Nanobody swaps against a bacterial CBS domain-containing protein

Target sequence: MRTAKDIMTSPAITIGPDADITEAAKILLDRDINGLPVVDDSGRVVGIICQSDLVRMQKSLPIPSLFTLLDGFVPLSTTALLETEVKRIAASKVADAMTRKVEFISPDTGVDIIATLMVDKQFHTLPVVDQGRLVGVVGKRDILRTLLPR

Starting nanobody, the binder, numbered sequentially along its chain: QVQLVESGGGLVQAGGSLRLSCAVSGRILSSSVIGWFRQAPGKEREFVATIKWGSDSTLYADSVKGRFTISRDTAKNMVFLQMNSLKIEDTALYYCAVQLYPLYPPQLEPEAFDYWGQGTQVTVSS

The two are predicted to dock like this:
């Protein structure tokens, strides 16, 4: 029976939580992958950052809260606000945008269970963890390869 | 595209010191790994030391730990290898290399590095 260790991508491309978001974007685009495990220096998975997280962040510019509890603030010109928020986004860290609640699988998890997890819970990328450390990733492409002859 | 140029090699007596430099040009990421490798005659290319470009996170081969220090200057796009207490067995062609995208588990094999310099010769005499 095929398991995660038989189909996973290893070594996996990863990113640290303190990396700039723009680096995450570059990796995702350059390697045409949907998600990056976010790992600390010890190899623990602390999050996942996906293309959709970054697209949403780049397209959705934050607008400062108007009418705060004590004083209403009149917004600055749209150009000044845009420049400020573009600089803030460019300086943002992966930890600021990543998904922190990460579902893991083990190297021994069967392919049938993995496929069920991806369909039922709509996961795009599943980190494979052994003894608290990342050992690989399984994505939809890895599952699709199991449909190919030998 | 990334280019690497090593310098600082030469002839040195055992027990002496040398400092190697690697000039890096092109786009590299703060998450990228820069490494020094060496190849002695008749031997495979072997890992010496690595450093993450954007941090001080370093790793050393056991054979050089305590004697060699890798460092970088991101403002000048330079990586350095300070080699102290040199031994005859440190004689090799020394290469600088870049692993552009970070990998986990860490990959220290030469095949995991994307760009290489031409090397600088270090010769340690008795």
């Amino acid at each position: 029976m095929r398991t995660a260790k038989d189909i996973m991508t290893s070594p996996a491309i990863t990113i640290g939580p303190d990396a700039d978001i723009t680096e995450a974007a570059k990796i995702l685009l350059d390697r045409d992958i949907n998600g990056l495990p976010v790992v600390d220096d010890s190899g623990r998975v602390v999050g996942i950052i996906c293309q959709s997280d970054l697209v949403r962040m780049q397209k959705s510019l934050p607008i400062p809260s108007l009418f705060t509890l004590l004083d209403g603030f009149v917004p600055l010109s749209t150009t000044a606000l845009l420049e400020t928020e573009v600089k803030r986004i460019a300086a943002s860290k992966v930890a600021d945008a990543m998904t922190r609640k990460v579902e893991f699988i083990s190297p021994d998890t069967g392919v049938d269970i993995i496929a069920t997890l991806m369909v039922d819970k709509q996961f795009h990328t599943l980190p494979v963890v052994d003894q608290g450390r990342l050992v690989g990733v399984v994505g939809k492409r890895d599952i699709l390869r199991t449909l190919l002859p030998r | 595209q990334v280019q690497l140029v090593e310098s600082g090699g030469g002839l040195v007596q055992a027990g002496g010191s040398l400092r190697l430099s690697c000039a890096v040009s092109g786009r590299i990421l703060s998450s990228s790994v820069i490494g020094w490798f060496r190849q002695a005659p008749g031997k495979e290319r072997e890992f010496v030391a690595t450093i993450k470009w954007g941090s001080d996170s370093t790793l050393y081969a056991d054979s050089v730990k305590g004697r060699f220090t890798i460092s970088r200057d991101t403002a000048k796009n330079m990586v350095f290898l300070q080699m102290n207490s040199l031994k005859i067995e440190d004689t090799a062609l020394y290469y600088c290399a870049v692993q552009l995208y970070p990998l986990y588990p860490p990959q220290l094999e030469p095949e995991a590095f994307d760009y290489w310099g031409q090397g600088t010769q270090v010769t340690v005499s008795s």

All structures and binding outcomes here come from computed predictions of the interface, and none is measured.

Problem: The starting nanobody is our first reference. What does the swap P102S, in its CDR3 loop, do?

Solution: The modelled interface improves, and this design becomes the reference. Serine keeps proline's backbone-to-backbone hydrogen bond with target T14, while binder Y101 stops packing against target D30. These contacts do not explain the gain, though a more flexible backbone may help the loop settle.

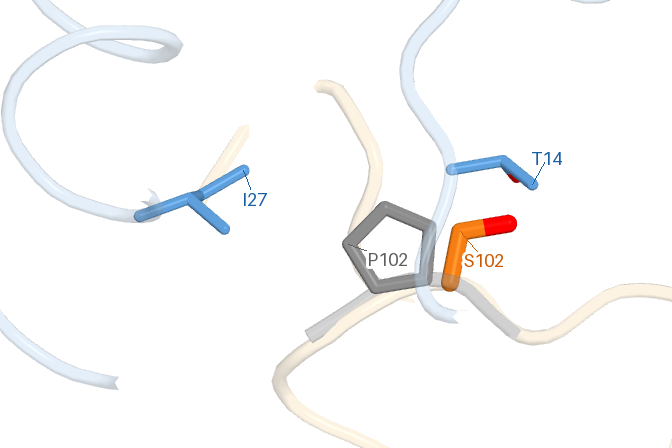
P102S near target T14 and I27, with the old side chain gray, the new one orange and target residues blue. Each close-up shows one of several predicted models, with close polar atoms joined by dashes; the text follows the consensus of the predictions, so the two can differ.

Problem: How does R27S/L29F, in CDR1, compare with the reference?

Solution: Computed binding goes up, and both swaps carry forward. Binder R27 holds a positive charge near the positive target K26, whereas serine makes no lasting contact. At binder position 29, leucine lies against target E23 and I27, and phenylalanine also reaches K26. Less repulsion and broader cover of this helix could each contribute.

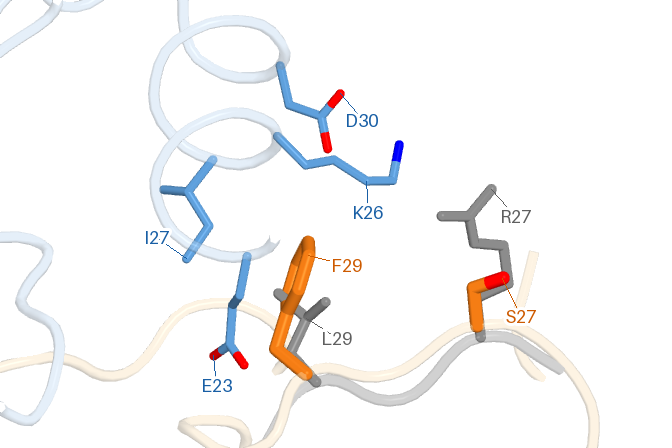
R27S/L29F near target E23, K26, I27 and D30.

Problem: What happens with Y101H in CDR3?

Solution: The design is inferior by the score. Tyrosine rests against target I13, I27, D30 and R31 and hydrogen-bonds to D30. Histidine keeps only I27, and binder F29 loses its own contact with that residue. The smaller, more polar ring probably covers too little of the patch.

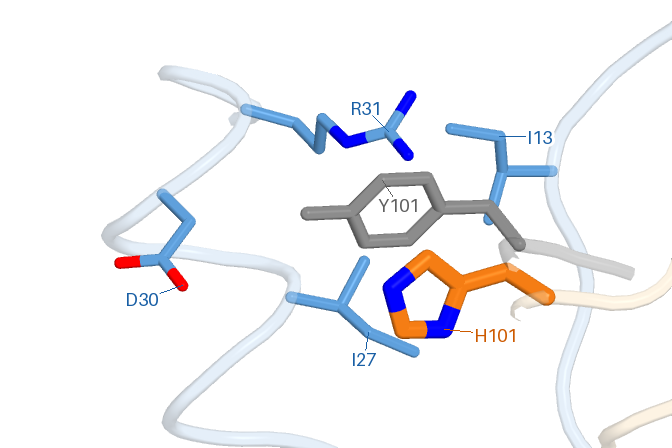
Y101H near target I13, I27, D30 and R31.

Problem: Does S30L, in CDR1, change the prediction?

Solution: The modelled interface deteriorates. Serine hydrogen-bonds to target E23 through both its backbone and its side chain, and leucine keeps only the backbone bond. The likely cost is the hydroxyl, a good partner for a carboxylate.

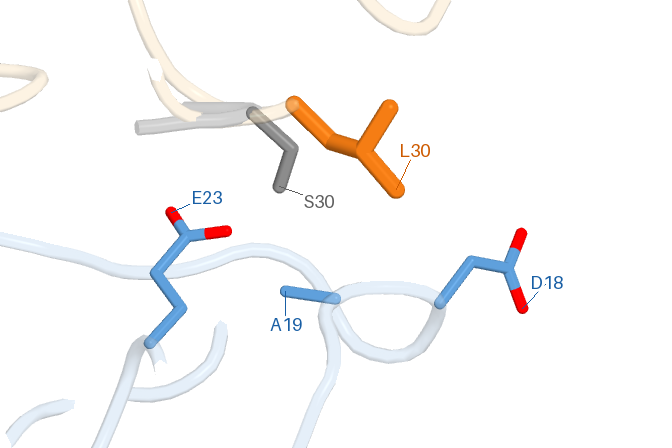
S30L near target D18, A19 and E23.

Problem: What follows from pairing a CDR1 swap with a CDR3 swap in F29L/P105L?

Solution: Computed binding drops sharply. In the reference, F29 covers target E23, K26 and I27, and P105 sits against target P11 and V135. The new design has no reliable placement, so its contacts cannot be read. Earlier designs dock with L29, which casts more suspicion on P105L.

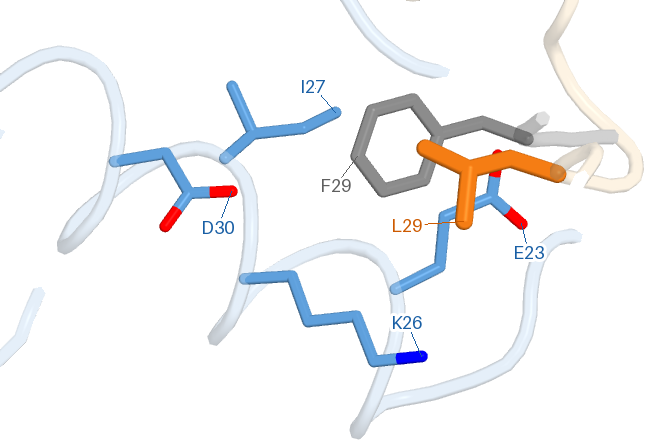
F29L near target E23, K26, I27 and D30.

Problem: How does F29H/Q107W fare?

Solution: The pair is predicted to be severely damaging, and the model cannot place the binder with confidence. Histidine brings polarity where F29 meets target E23, K26 and I27, and tryptophan adds bulk where Q107 meets target P11. Either could be responsible.

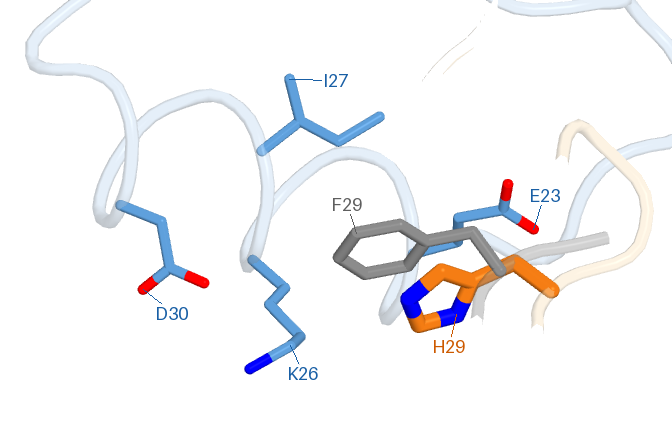
F29H near target E23, K26, I27 and D30.

Problem: What is the effect of Y101N?

Solution: The design is far inferior by the score. Asparagine still touches target I13 and I27 and forms a hydrogen bond to R31, but the contacts with D30 and the packing against R31 go. Binder F29 also comes away from I27. A new hydrogen bond apparently cannot replace a broad aromatic surface.

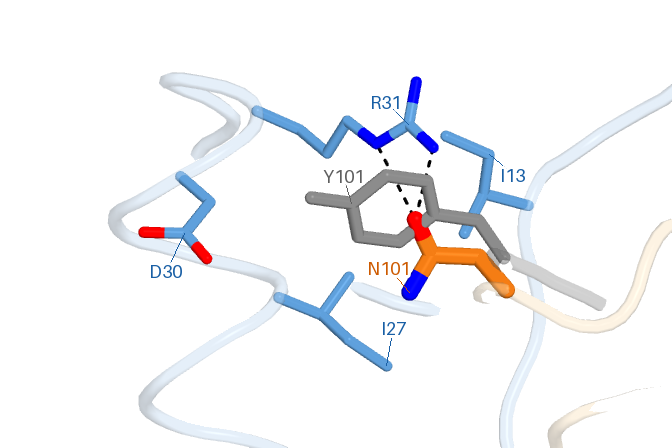
Y101N near target I13, I27, D30 and R31.

Problem: What do two neighbouring leucines, Y101L/S102L, do in CDR3?

Solution: Computed binding goes down steeply. L101 keeps target I13, I27 and R31 but loses D30. L102 retains the backbone bond with target T14 and adds another, while binder Y104 slips off target S42. Given the other results at position 101, the missing tyrosine is the likelier cause, though the pair does not prove it.

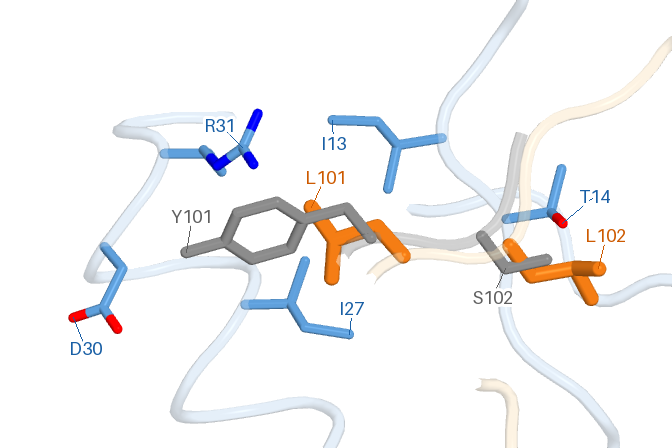
Y101L/S102L near target I13, T14, I27, D30 and R31.

Problem: What does P105L do on its own?

Solution: The modelled interface deteriorates badly, and no trustworthy binding position remains. This swap is therefore enough to account for a loss like that of F29L/P105L. Leucine is hydrophobic too, so proline probably offers more than a nonpolar surface for target P11 and V135: its ring may hold the loop in shape.

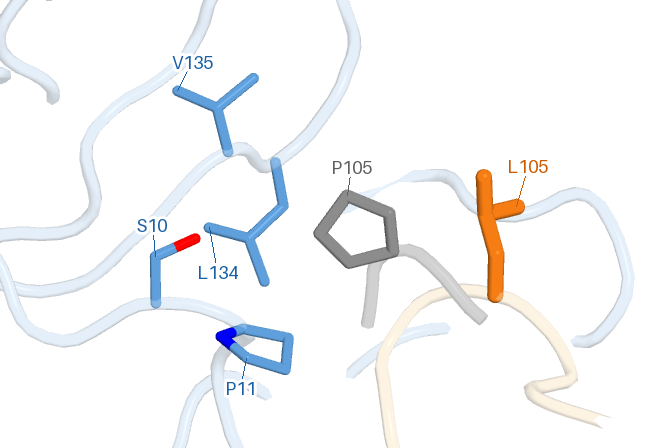
P105L near target S10, P11, L134 and V135.

Problem: How does Y104F/P105E, in CDR3, compare?

Solution: It is far inferior by the score, again with no dependable placement. Phenylalanine lacks the hydroxyl that Y104 offers to the backbone of target S42. Glutamate removes the proline ring and brings a charge toward nonpolar target P11 and V135. The P105L result suggests that losing proline could suffice.

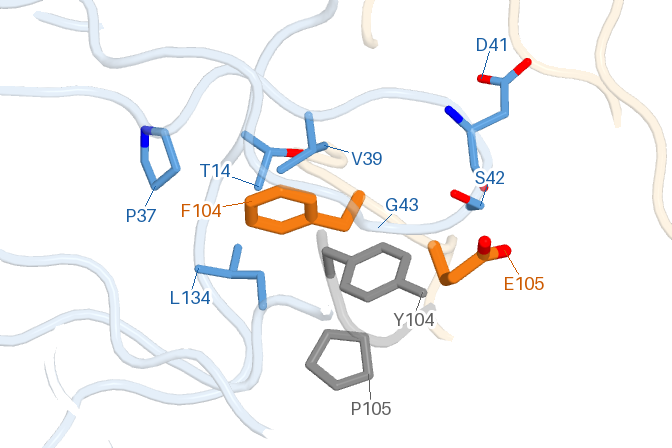
Y104F/P105E laid onto the reference pose, near target T14, V39, S42, G43 and L134.

Problem: What is predicted for S102I/Y104F?

Solution: Computed binding falls a long way. I102 keeps the backbone bond with target T14 and gains another. F104 keeps the backbone bond with target A12 and the packing against G43 and L134, but loses S42. Binder Y101 also loses its hydrogen bond to target D30. These modest changes do not readily explain so large a drop.

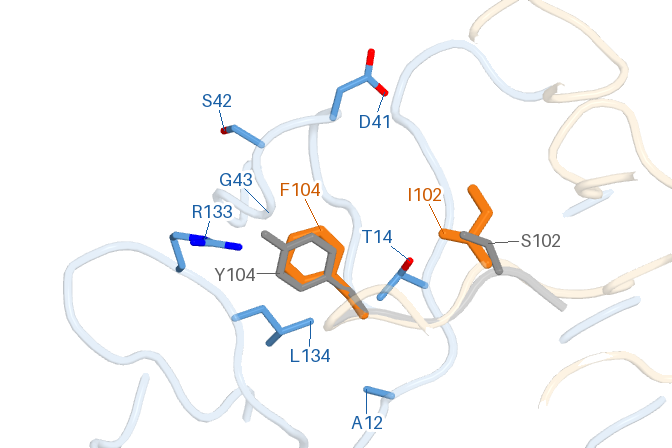
S102I/Y104F near target A12, T14, S42, G43 and L134.

Problem: What about Y104F/E109T, both in CDR3?

Solution: The pair is predicted to be tolerated, with about the same outcome, and the reference stays. F104 loses the hydrogen bond to target S42 but keeps the backbone bond with A12 and still lies against S42, G43 and L134. Neither residue at binder position 109 makes lasting contact. The hydroxyl thus looks dispensable, which points tentatively to isoleucine as the trouble in S102I/Y104F.

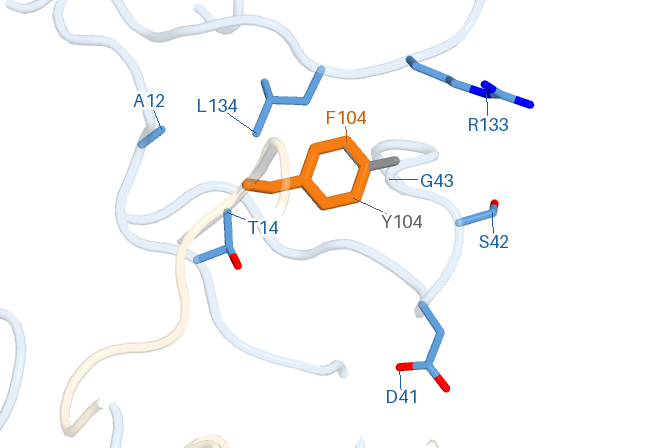
Y104F near target A12, T14, S42, G43 and L134.

Problem: Where does F29Y/S102A stand against the reference?

Solution: The modelled interface deteriorates. Y29 gains a hydrogen bond to target D30 and keeps E23 and K26, but gives up I27. A102 preserves the backbone bond with target T14. Trading nonpolar packing for an exposed hydrogen bond may be a poor exchange, although alanine could share the blame.

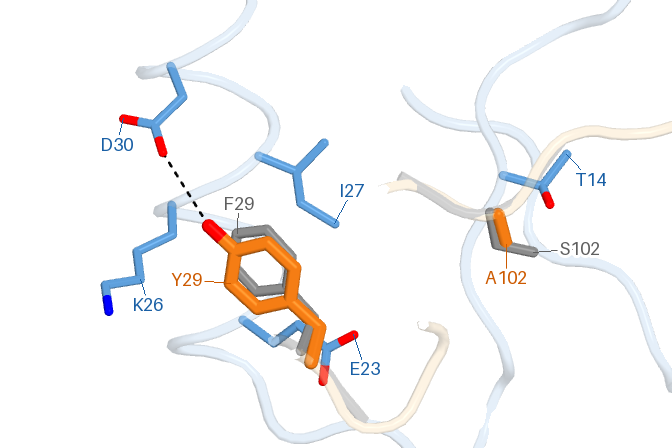
F29Y/S102A near target T14, E23, K26, I27 and D30.

Problem: What does Y104K do?

Solution: Computed binding goes down. Lysine keeps the backbone bond with target A12 and the contact with L134, but exchanges S42 and G43 for T14 and V39. Binder S102 gains a hydrogen bond to T14, and binder Y101 loses its bond to target D30. Since phenylalanine is tolerated here, a ring probably suits this partly nonpolar site better than a flexible, charged chain.

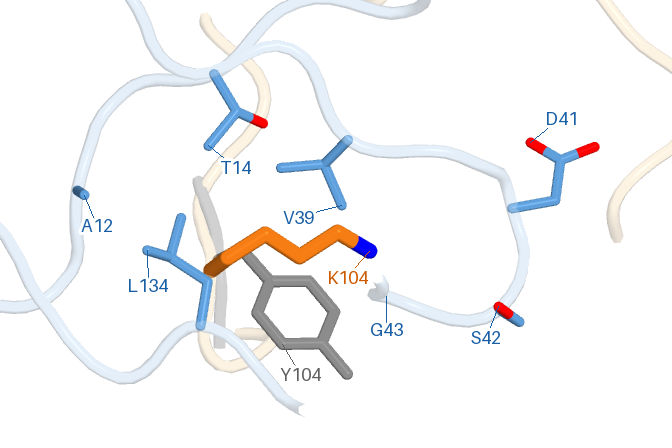
Y104K near target A12, T14, V39, S42, G43 and L134.

Problem: How does S55W/S102L, spanning CDR2 and CDR3, fare?

Solution: The pair is predicted to be advantageous and becomes the reference. S55 has no lasting target contact, whereas tryptophan spreads over target G16, D40 and D41. L102 adds a second backbone bond with target T14. Binder S31 gains a hydrogen bond to the backbone of G16, binder K52 to the backbone of D41, and binder S57 to D41 as well.

Meanwhile, binder Y101 loses its bond to target D30, and binder Y104 leaves target S42. The wider footprint around D41 plausibly outweighs these losses, but neither swap is tested alone.

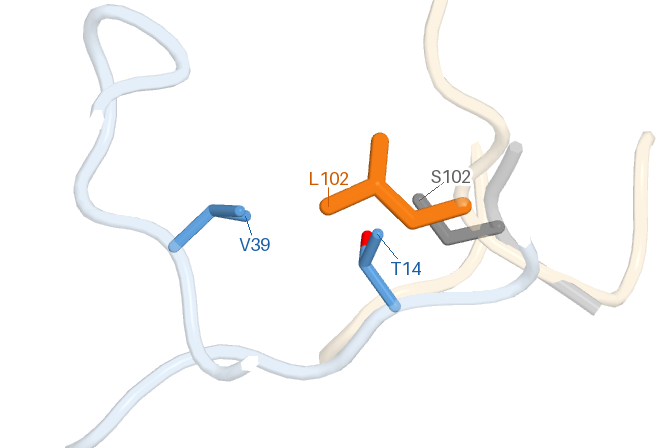
S102L near target T14 and V39.

Problem: What happens with S31M/W55N, in CDR1 and CDR2?

Solution: The modelled interface deteriorates greatly. S31 hydrogen-bonds to target G16 and E23, while methionine only grazes I15, G16, A19 and E23. Asparagine exchanges tryptophan's broad contact for a faint one with target D41. Binder K52 and S57 also lose their new hydrogen bonds to D41. Two neighbouring anchors appear to loosen together, and their shares cannot be separated.

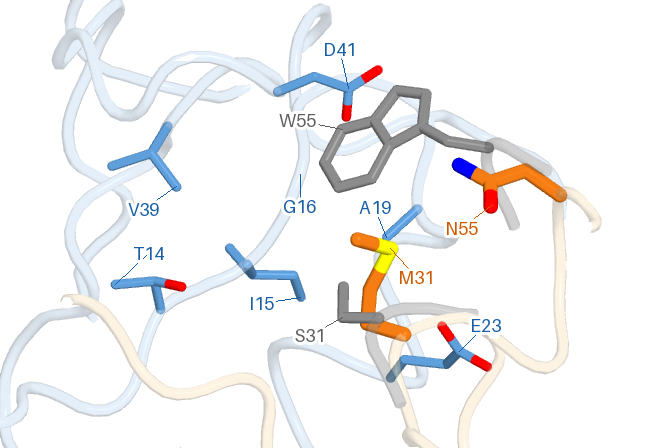
S31M/W55N near target I15, G16, A19, E23 and D41.

Problem: What is the effect of P105F/Q107L?

Solution: Computed binding is much lower, and the binder's placement becomes uncertain. In the reference, both positions meet target P11, and P105 also meets V135. The result fits a need for proline at 105 and says little about Q107L itself.

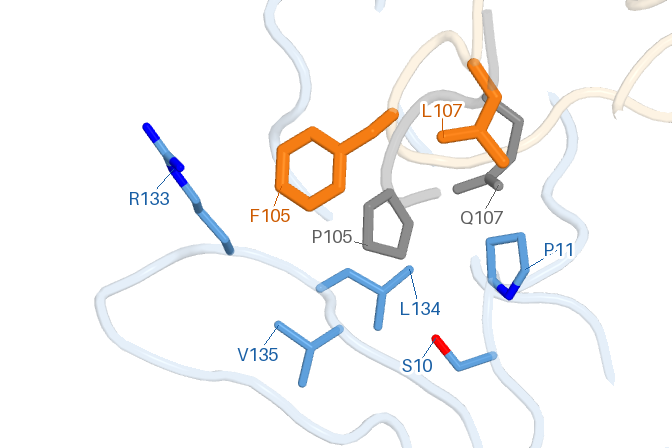
P105F/Q107L near target S10, P11, L134 and V135.

Problem: How does Y101N/L102I compare with the reference?

Solution: The pair is predicted to be heavily damaging, leaving no reliable pose. It removes the ring that covers target I13, I27 and R31, a swap already costly alone. Isoleucine branches close to the backbone and might also disturb the pairing with target T14, but its effect is not isolated.

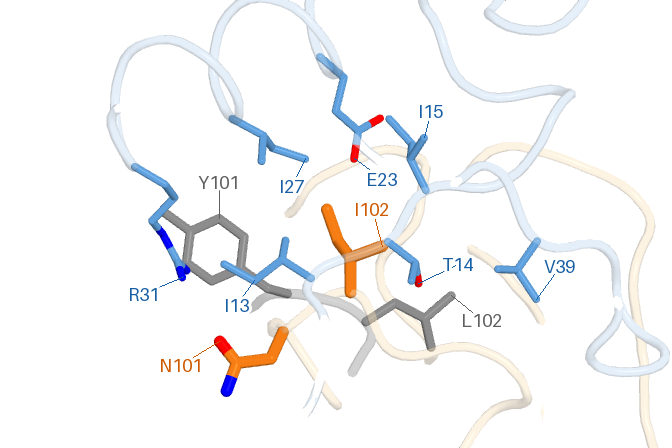
Y101N/L102I near target I13, T14, I27 and R31.

The best design overall carries R27S/L29F/S55W/P102L. It is far superior to the start by the score, and its interface is predicted with confidence.

Final sequence: QVQLVESGGGLVQAGGSLRLSCAVSGSIFSSSVIGWFRQAPGKEREFVATIKWGWDSTLYADSVKGRFTISRDTAKNMVFLQMNSLKIEDTALYYCAVQLYLLYPPQLEPEAFDYWGQGTQVTVSS

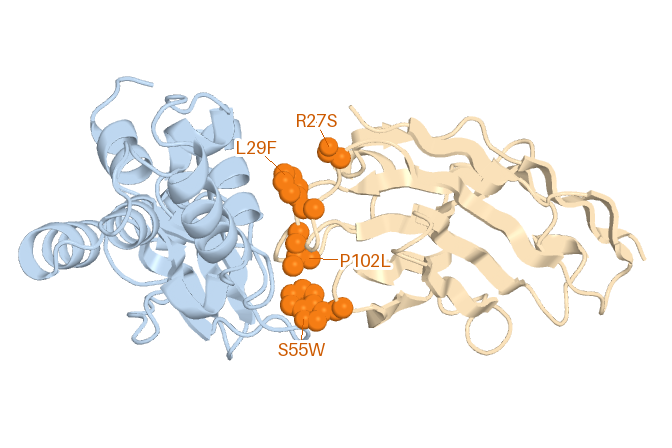
The whole final complex, with the target pale blue, the binder pale orange and side chains that differ from the start as orange spheres.

On the target helix from E23 to R31, the predictions favor aromatic cover beside small hydrogen-bonding residues. Binder F29 and Y101 share target I27, and Y101 also reaches I13 and R31, while binder S30 and S31 hold target E23. Designs with smaller residues at 101 or bulky nonpolar replacements for these serines fare worse. A neutral residue at binder position 27 avoids a like charge beside target K26.

Along target P11 to T14, the predictions favor a CDR3 that keeps its shape and its backbone bonds from positions 102 and 104. Leucine or serine can serve at 102, while isoleucine is suspect. Position 104 prefers an aromatic ring against target G43 and L134, with the hydroxyl apparently optional. Binder L103, never varied, and Q107 also meet target P11. Proline at 105 is the residue to keep most carefully, since every design without it loses a reliable placement.

Around target G16, D40 and D41, the predictions favor a broad ring at binder position 55, with K52 supplying a salt bridge and S57 a hydrogen bond to D41. Across the site, they argue against giving up aromatic packing for an extra polar contact.